How can a small helical protein grip a surface where charged side chains, hydroxyl groups and exposed backbone lie beside aromatic and aliphatic patches? Covering the nonpolar parts helps, but each polar group that loses its water needs a new partner. This site, on a MerR family transcriptional regulator from Actinomycetes, poses that problem for an 83-residue minibinder.

The target, possibly one domain of the full protein: MLVGELAAATGVSTRVLRYYEEQGLLCPERSSTDYRLYPPDAVQTVRQIRGLLDAGFSTVQIRALLPCARGDAPEIELCPQVAALMRETLQRMDSAAARLDEQRTRVRALLD

The starting binder: GEREAGEILFAIMEALMERFQELRESGEASREELDRFSDMMFDFFVGMAERLGSDPAFADRFAALERRYIEQQDEMEREQRRQ

Predicted starting complex, target first:
């Protein structure tokens, strides 16, 4: 599919799709006429990139994860590197939640 | 040094993104002017990513700026498609 079709299918701008290519997250083929041609699974790849960005990963980190996340199904094969990164992310999230809960407790105490 | 160069790159990119947002919100810039501005920001940001994207001193800040850049470009294209 052409870049415009991929952008429409994913809601991601053509400039951002080009950025993903520059960061090594997308590998389009070139047609004989110089157009970028994306395979059908590119839609799933872009959605996975978006989900990982939303979870707080950078494109550098996502590049390391993508070989493990490239199933046609939504299941991600958990290689050790992906599992470690996911655990680190969860630990940061748990720590942030604990700090927020402590702050909420202190505010409530002041209101009593 | 390298730390000072990184800080300058962040300051420049943040200023570019802020100016781009002002131009979009004003409604006074043409689509062509916004596209040219976006092309300049893209080239700058790709170069910035090469220099700072894996640098431990800037990694968290770069990741946060990257998300903001991506969101800004996606919003621009959605607006252009509606027009």
């Amino acid at each position: 599919m052409l870049v415009g079709e991929l952008a429409a299918a994913t809601g991601v701008s053509t400039r951002v799709l080009r950025y993903y290519e520059e960061q090594g997250l997308l590998c389009p083929e070139r047609s004989s006429t110089d157009y970028r041609l994306y395979p059908p699974d590119a839609v799933q790849t872009v959605r996975q990139i978006r989900g990982l960005l939303d979870a707080g990963f950078s494109t550098v980190q996502i590049r390391a994860l993508l070989p493990c996340a490239r199933g046609d199904a939504p299941e991600i094969e958990l290689c050790p590197q992906v599992a470690a990164l996911m655990r680190e992310t969860l630990q940061r999230m748990d720590s942030a939640a604990a700090r927020l809960d402590e702050q909420r407790t202190r505010v409530r105490a002041l209101l009593d | 040094g390298e730390r000072e160069a990184g800080e300058i790159l962040f300051a420049i990119m943040e200023a570019l993104m802020e100016r781009f947002q002002e131009l979009r919100e004003s409604g006074e810039a043409s689509r062509e002017e916004l596209d040219r501005f976006s092309d300049m920001m893209f080239d700058f940001f790709v170069g910035m990513a090469e220099r700072l994207g894996s640098d431990p001193a800037f990694a968290d800040r770069f990741a946060a700026l990257e998300r903001r850049y991506i969101e800004q470009q996606d919003e621009m294209e959605r607006e252009q498609r509606r027009q």

All structures and effects here come from comparing predicted interfaces, and none is measured. The binder meets the target with helices 2 and 3. Each variant makes swaps in the current lead, which at first is the starting binder.

Q: Binder D35, in helix 2, grazes target R15. In helix 3, I70 rests against target V16, Y19 and L53, while E77 touches target S13 and hydrogen-bonds to the T14 backbone. What does D35S/I70S/E77I do?

A: The predicted loss is large, and no reliable complex emerges. Serine probably leaves the nonpolar patch poorly covered, and an isoleucine side chain cannot hydrogen-bond, but the blame cannot be divided among the swaps.

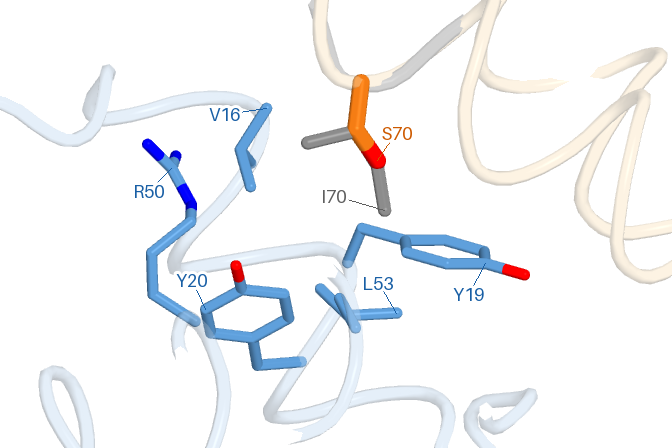
I70S is overlaid on the earlier pose near target V16, Y19 and L53, with the old side chain gray, the new one orange and target residues blue. Only one of the repeated predictions is pictured each time, with dashes for its possible hydrogen bonds; some don't hold up in repeat predictions, and the text doesn't count them.

Q: Binder D39, in helix 2, forms a salt bridge with target R15, and E77 meets target S13 and T14. How does D39M/E77N fare?

A: It is strongly disfavored by the calculation, which cannot place the binder with confidence. Methionine offers arginine no polar partner, and asparagine may be too short to reach the target backbone.

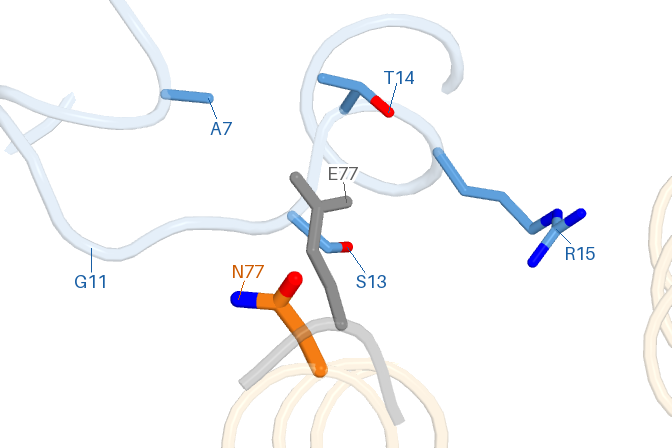
E77N is shown with target S13, T14 and R15.

Q: Binder E66, in helix 3, lies against target Y19 and T59, hydrogen-bonding to both side chains and to the T59 backbone. D39 pairs with target R15. What follows from D39E/E66N?

A: The predicted effect is strongly negative, with no dependable docking. Since D39E keeps its charge, suspicion falls on the shorter, neutral N66, though neither swap is tested alone.

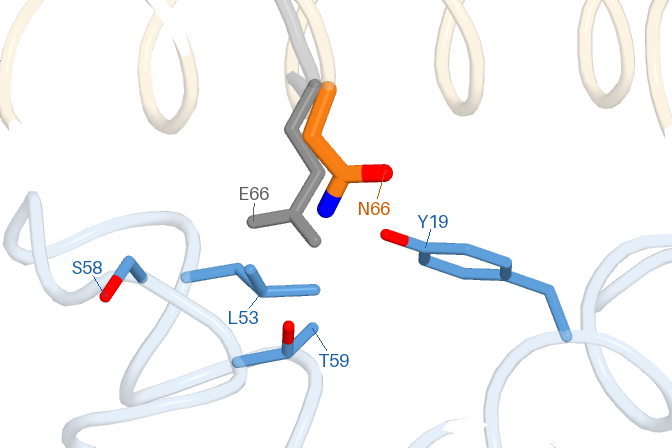
E66N is overlaid on the earlier pose beside target Y19 and T59.

Q: Binder S38, in helix 2, touches target R15, and I70 covers target V16, Y19 and L53. What about S38E/I70F?

A: It is predicted to diminish binding greatly, and the binder's position becomes uncertain. Both side chains grow, so crowding is a plausible cause, even though glutamate complements arginine and phenylalanine is nonpolar.

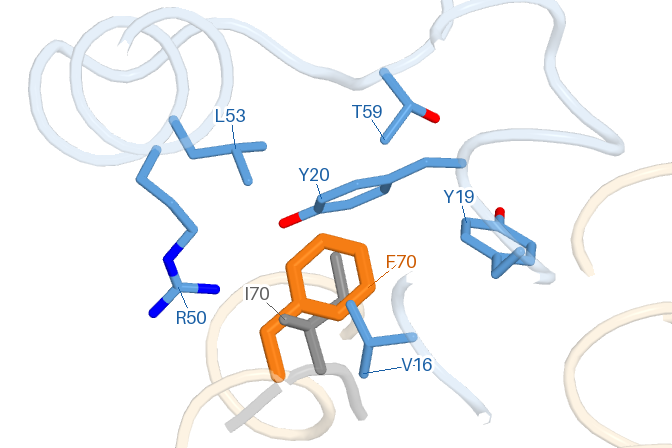
I70F is shown among target V16, Y19, Y20 and L53.

Q: In binder helix 2, D39 pairs with target R15, while A49 only brushes target Y19 and Q23. What is the effect of D39N/A49S?

A: The prediction is about level, so the starting binder remains the current lead. N39 hydrogen-bonds to target R15, S49 does so to target Q23, and binder Q73 now touches R15. A neutral polar group may suffice at 39, or the added contacts may offset the lost salt bridge.

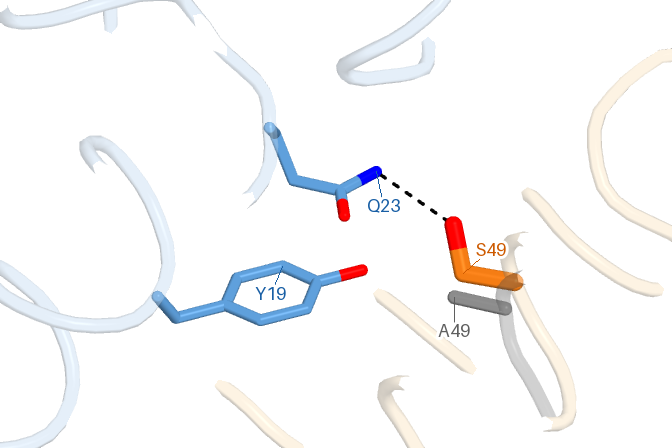
A49S is shown with target Y19 and Q23.

Q: Binder M13, in helix 1, has no lasting contact with the target, and S38 sits against target R15. How does M13A/S38A compare?

A: It is favored by the calculation and becomes the current lead. A38 still touches R15, and A13 stays out of the interface. Binder D35 gains a salt bridge to target R15, F62 meets target S58, and Y69 meets target Y19, while F42 leaves R15. Alanine suits a helix better than serine and may help helix 2 settle, but M13A could also contribute.

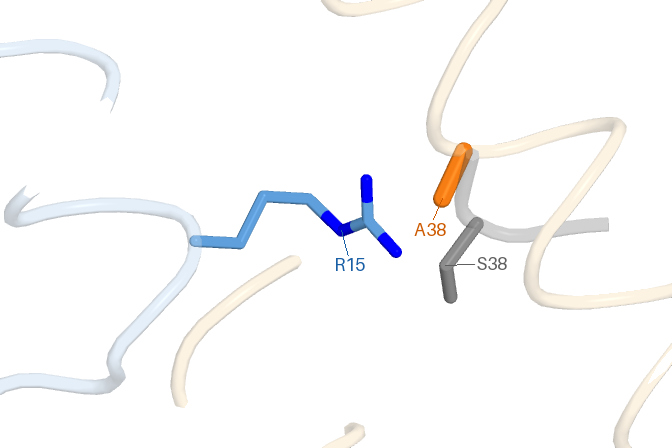
S38A is shown beside target R15.

Q: In binder helix 2, D39 pairs with target R15, and F42 lies across target R18, Y19 and E22. What does D39R/F42M bring?

A: It brings a large predicted loss. M42 keeps the same partners, but R39 has no steady one. Binder V46 loses target E22, and M76 picks up target R15. The likeliest cause is a positive charge where an acid previously met arginine, though losing the aromatic ring may matter too.

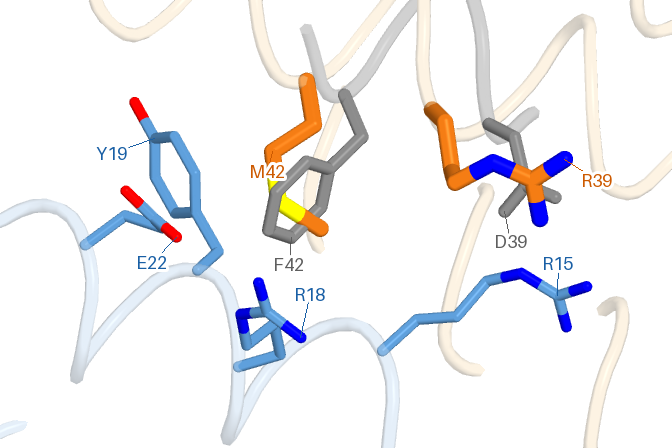
F42M and D39R are shown with target R15, R18, Y19 and E22.

Q: In binder helix 3, F62 touches target S58, and E66 hydrogen-bonds to target Y19 and T59. How does F62L/E66M turn out?

A: The calculation strongly disfavors it and finds no convincing arrangement. Methionine has roughly glutamate's length but lacks its oxygens, which suggests that filling the space at 66 is not enough. The smaller L62 may add to the cost.

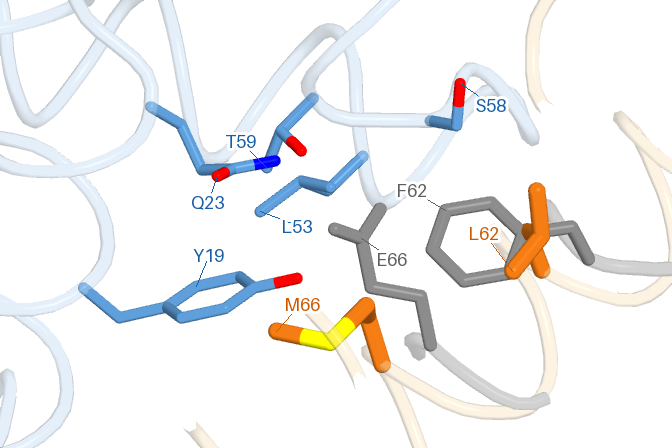
E66M and F62L are overlaid on the earlier pose near target Y19, S58 and T59.

Q: Binder F45, in helix 2, and Y69, in helix 3, both contact target Y19. Q73, one turn beyond Y69, touches target R15. What does F45M/Y69F/Q73M do?

A: It is predicted to boost binding, and all three swaps enter the current lead. M45 and F69 stay against Y19, while M73 reaches target V16 as well as R15. Methionine may cover the valine and the arginine's hydrocarbon stem better than glutamine does. A better fit around Y19 is also possible, and no single swap can take the credit.

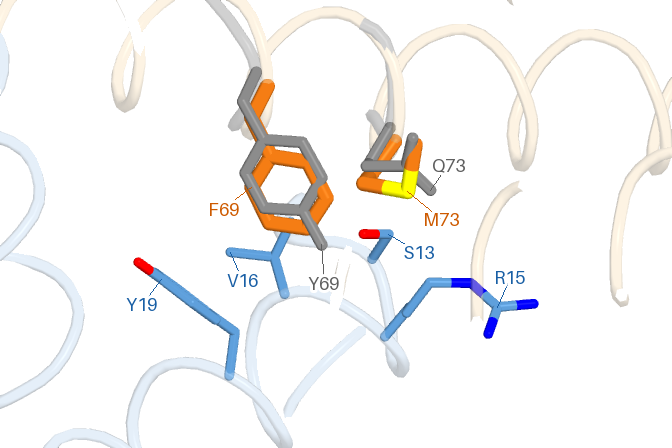
Q73M and Y69F are shown with target R15, V16 and Y19.

Q: Binder D35 forms a salt bridge with target R15, while R82, at the end of helix 3, has no regular partner. What comes of D35N/R82A?

A: The predicted effect is about neutral, and the swaps are not kept. N35 only grazes R15, and A82 remains off the interface. This salt bridge seems dispensable, perhaps because binder D39 is still available to the same arginine.

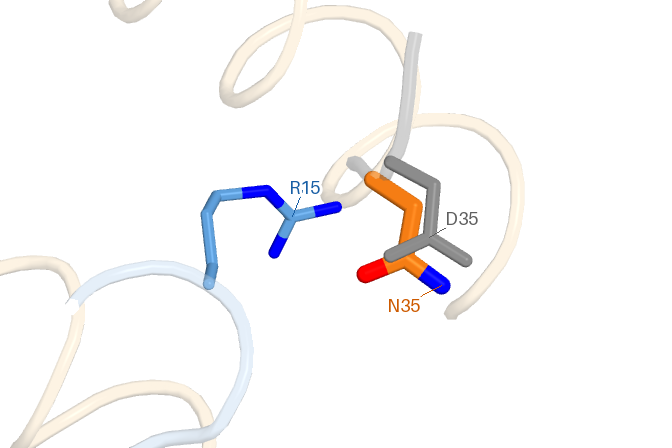
D35N is shown beside target R15.

Q: Binder A38 touches target R15, and F62 touches target S58. D74, in helix 3, hydrogen-bonds to the side chain and backbone of target S13 and pairs with target R50. How does A38I/F62Y/D74Y fare?

A: The predicted effect is strongly negative. I38 keeps R15, and Y62 keeps S58 while adding target V60 and a hydrogen bond to target Q23. Y74, however, merely brushes target V12. Binder F42 trades target R18 and E22 for R15, and binder D43 nears the like-charged E22. Losing the polar network of D74 probably outweighs the new contacts.

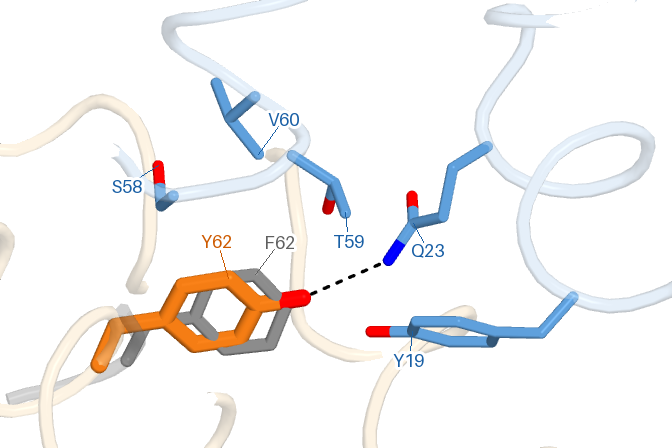
F62Y is shown with target Q23, S58 and V60.

Q: Binder V46, in helix 2, rests on target Y19 and E22, and E66 links target Y19 and T59. What about V46G/E66K?

A: The predicted loss is large, leaving no trustworthy complex. Glycine removes packing and tends to loosen helices, while lysine reverses the charge and cannot accept glutamate's hydrogen bonds. Either could be responsible.

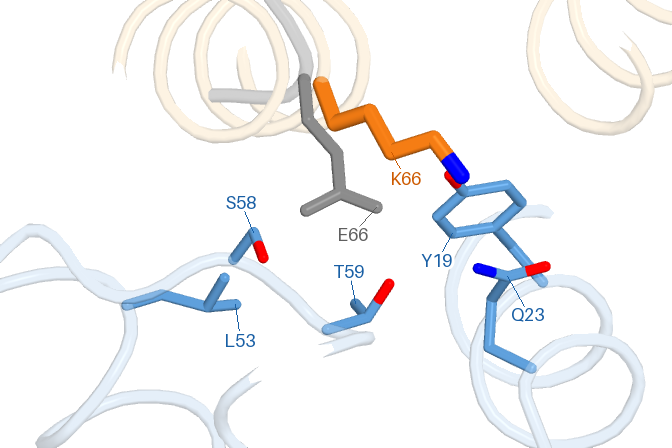
E66K is overlaid on the earlier pose near target Y19 and T59.

Q: Binder E66 bonds to target Y19 and T59, and D74 to target S13 and R50. What follows from E66D/D74L?

A: Binding is predicted to diminish sharply, and no clear placement is found. Aspartate keeps the charge at 66 but may fall one carbon short, and leucine cannot make the polar bonds at 74. With both changed, the cost of shortening alone is unknown.

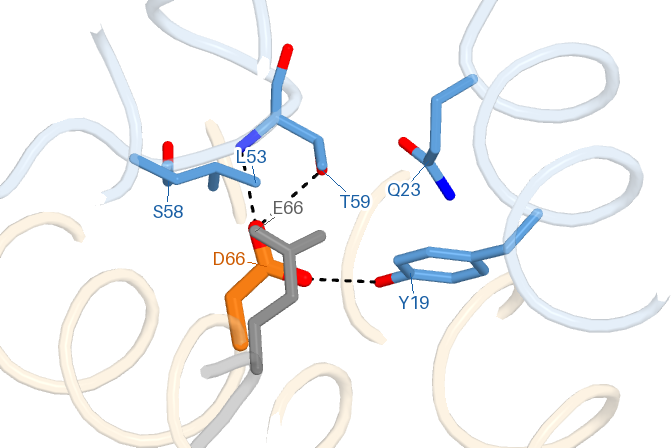
E66D is shown with target Y19, S58 and T59.

Q: In binder helix 3, E77 touches target S13 and hydrogen-bonds to the side chain and backbone of target T14, while R81 skims target A7. What does E77Q/R81A do?

A: The calculation sees little difference, and the current lead stands. Q77 preserves the glutamate's contacts, and A81 has no steady partner. Reach and hydrogen bonding appear to matter more than charge at 77.

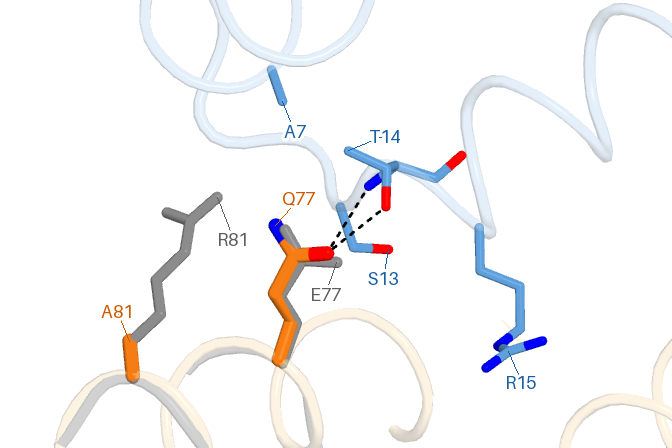
E77Q and R81A are shown with target A7, S13 and T14.

Q: Binder E14, in helix 1, has no stable target contact, D35 pairs with target R15, and R81 skims target A7. How does E14A/D35N/R81A compare?

A: Predicted binding is essentially unchanged, so nothing is carried forward. Neither alanine engages the target, and N35 scarcely reaches R15. Binder F42 gains contact with R15, while binder R67 loses its salt bridge to target D54. The three swapped charges appear to contribute little.

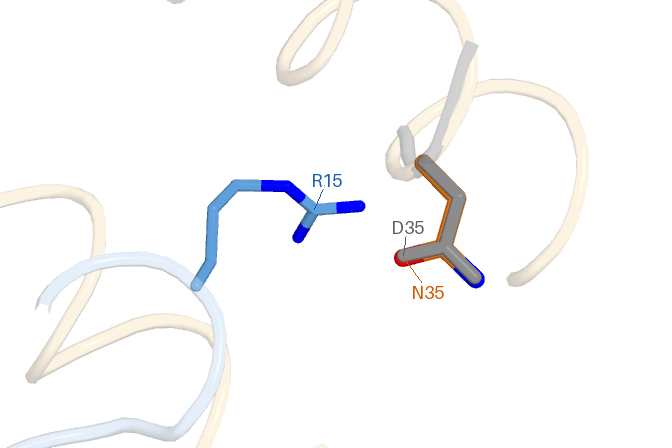
D35N is drawn next to target R15.

Q: Binder F42 spans target R18, Y19 and E22, and R81 lightly touches target A7. What is the effect of F42Y/R81F?

A: The variant is disfavored by the calculation. Y42 contacts target R15, R18 and Y19 and hydrogen-bonds to the R18 backbone, but leaves E22. F81 finds no lasting partner. Binder R67 loses its salt bridge to target D54, and E77 its bond to the target T14 side chain. Accommodating the hydroxyl may shift the binder at the expense of helix 3, although R81F cannot be excluded.

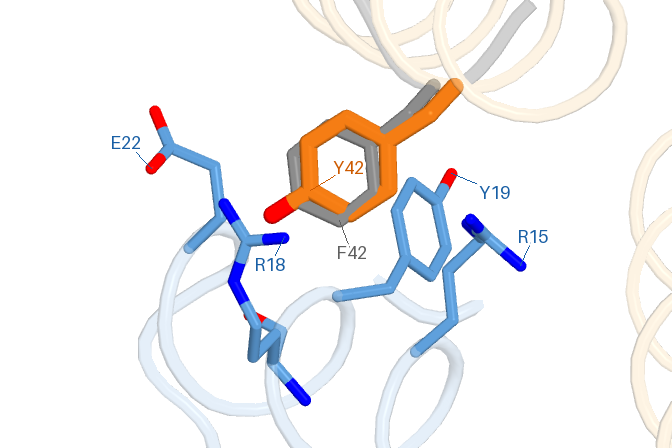
F42Y is shown with target R15, R18, Y19 and E22.

Q: Binder D35 pairs with target R15, F69 lies against target Y19, and E77 holds target S13 and T14. How does D35R/F69H/E77D turn out?

A: It gives a large predicted loss. R35 and H69 hardly reach their partners, and D77 keeps S13 but loses its bonds to T14. Binder I70 gains target Y19 and M76 gains target R15, while D60 loses a salt bridge to target R92. Charge repulsion, poorer cover of Y19 and shorter reach at 77 may all contribute.

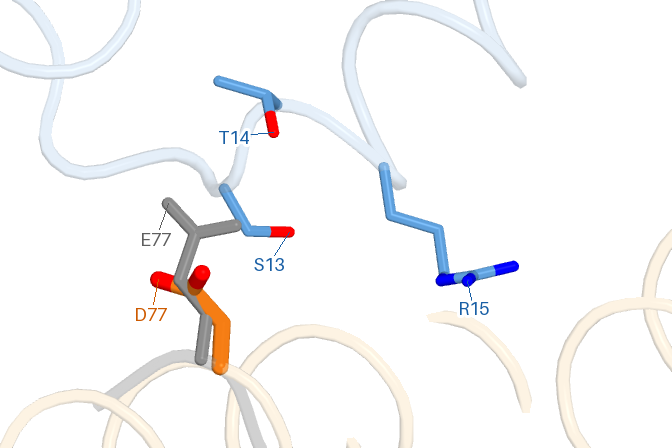
E77D is shown with target S13, T14 and R15.

Q: Binder M45 and V46 contact target Y19, and V46 also meets target E22. R67, in helix 3, pairs with target D54 while sitting near the like-charged target R50. What does M45V/V46Y/R67P bring?

A: The predicted effect is strongly negative. V45 barely reaches Y19, Y46 adds target Q23, and P67 only grazes target L53. Binder A38 loses target R15 as D35 leans against it, and F42 moves from target R18 and E22 to R15 and V16. Proline probably distorts helix 3, and the size changes may displace helix 2.

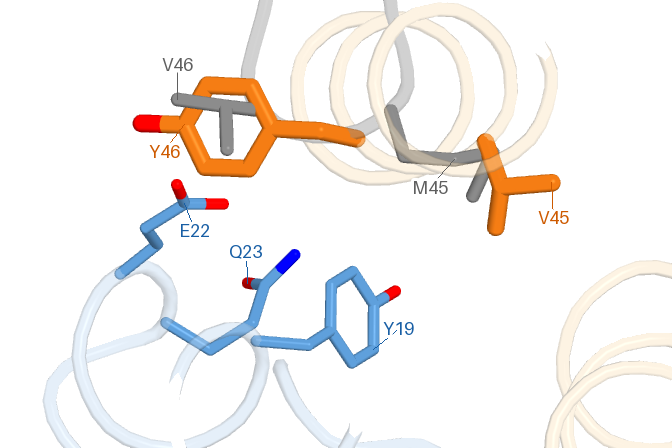
V46Y and M45V are shown with target Y19, E22 and Q23.

The best design overall carries M13A/S38A/F45M/Y69F/Q73M. It has a confidently modelled interface and shows a large predicted gain over the start.

Its sequence: GEREAGEILFAIAEALMERFQELRESGEASREELDRFADMMFDFMVGMAERLGSDPAFADRFAALERRFIEQMDEMEREQRRQ

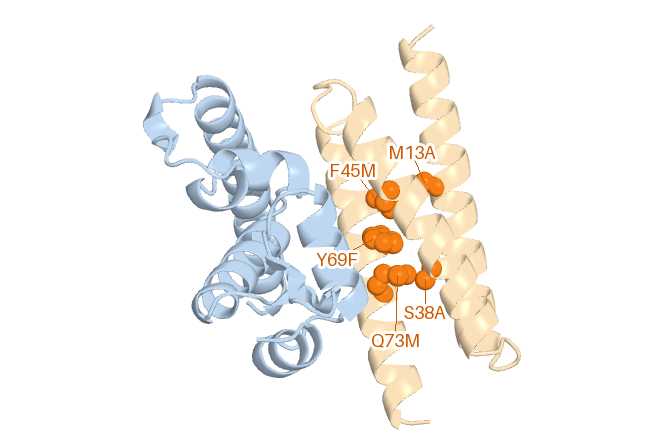
The final complex shows the target in pale blue, the binder in pale orange, and side chains that differ from the start as orange spheres.

For this target, the predictions favor a nonpolar core held in place by well-positioned polar groups. Binder F42, M45, V46 and F69 surround target Y19, while I70 covers target V16 and L53, and M73 covers target R15 and V16. The preferred polar anchors are glutamate at 66 for target Y19 and T59, aspartate at 74 for target S13 and R50, and glutamate or glutamine at 77 for target T14. Beside target R15, the calculation favors a small residue at 38 and accepts aspartate or asparagine at 35 or 39.

Because the swaps come in groups, each preference is an inference. The predictions argue against positive charges facing target R15, shorter or nonpolar side chains at 66 and 77, loss of the aspartate at 74, extra bulk at 38, a much smaller or larger residue at 70, and glycine or proline within the contacting helices.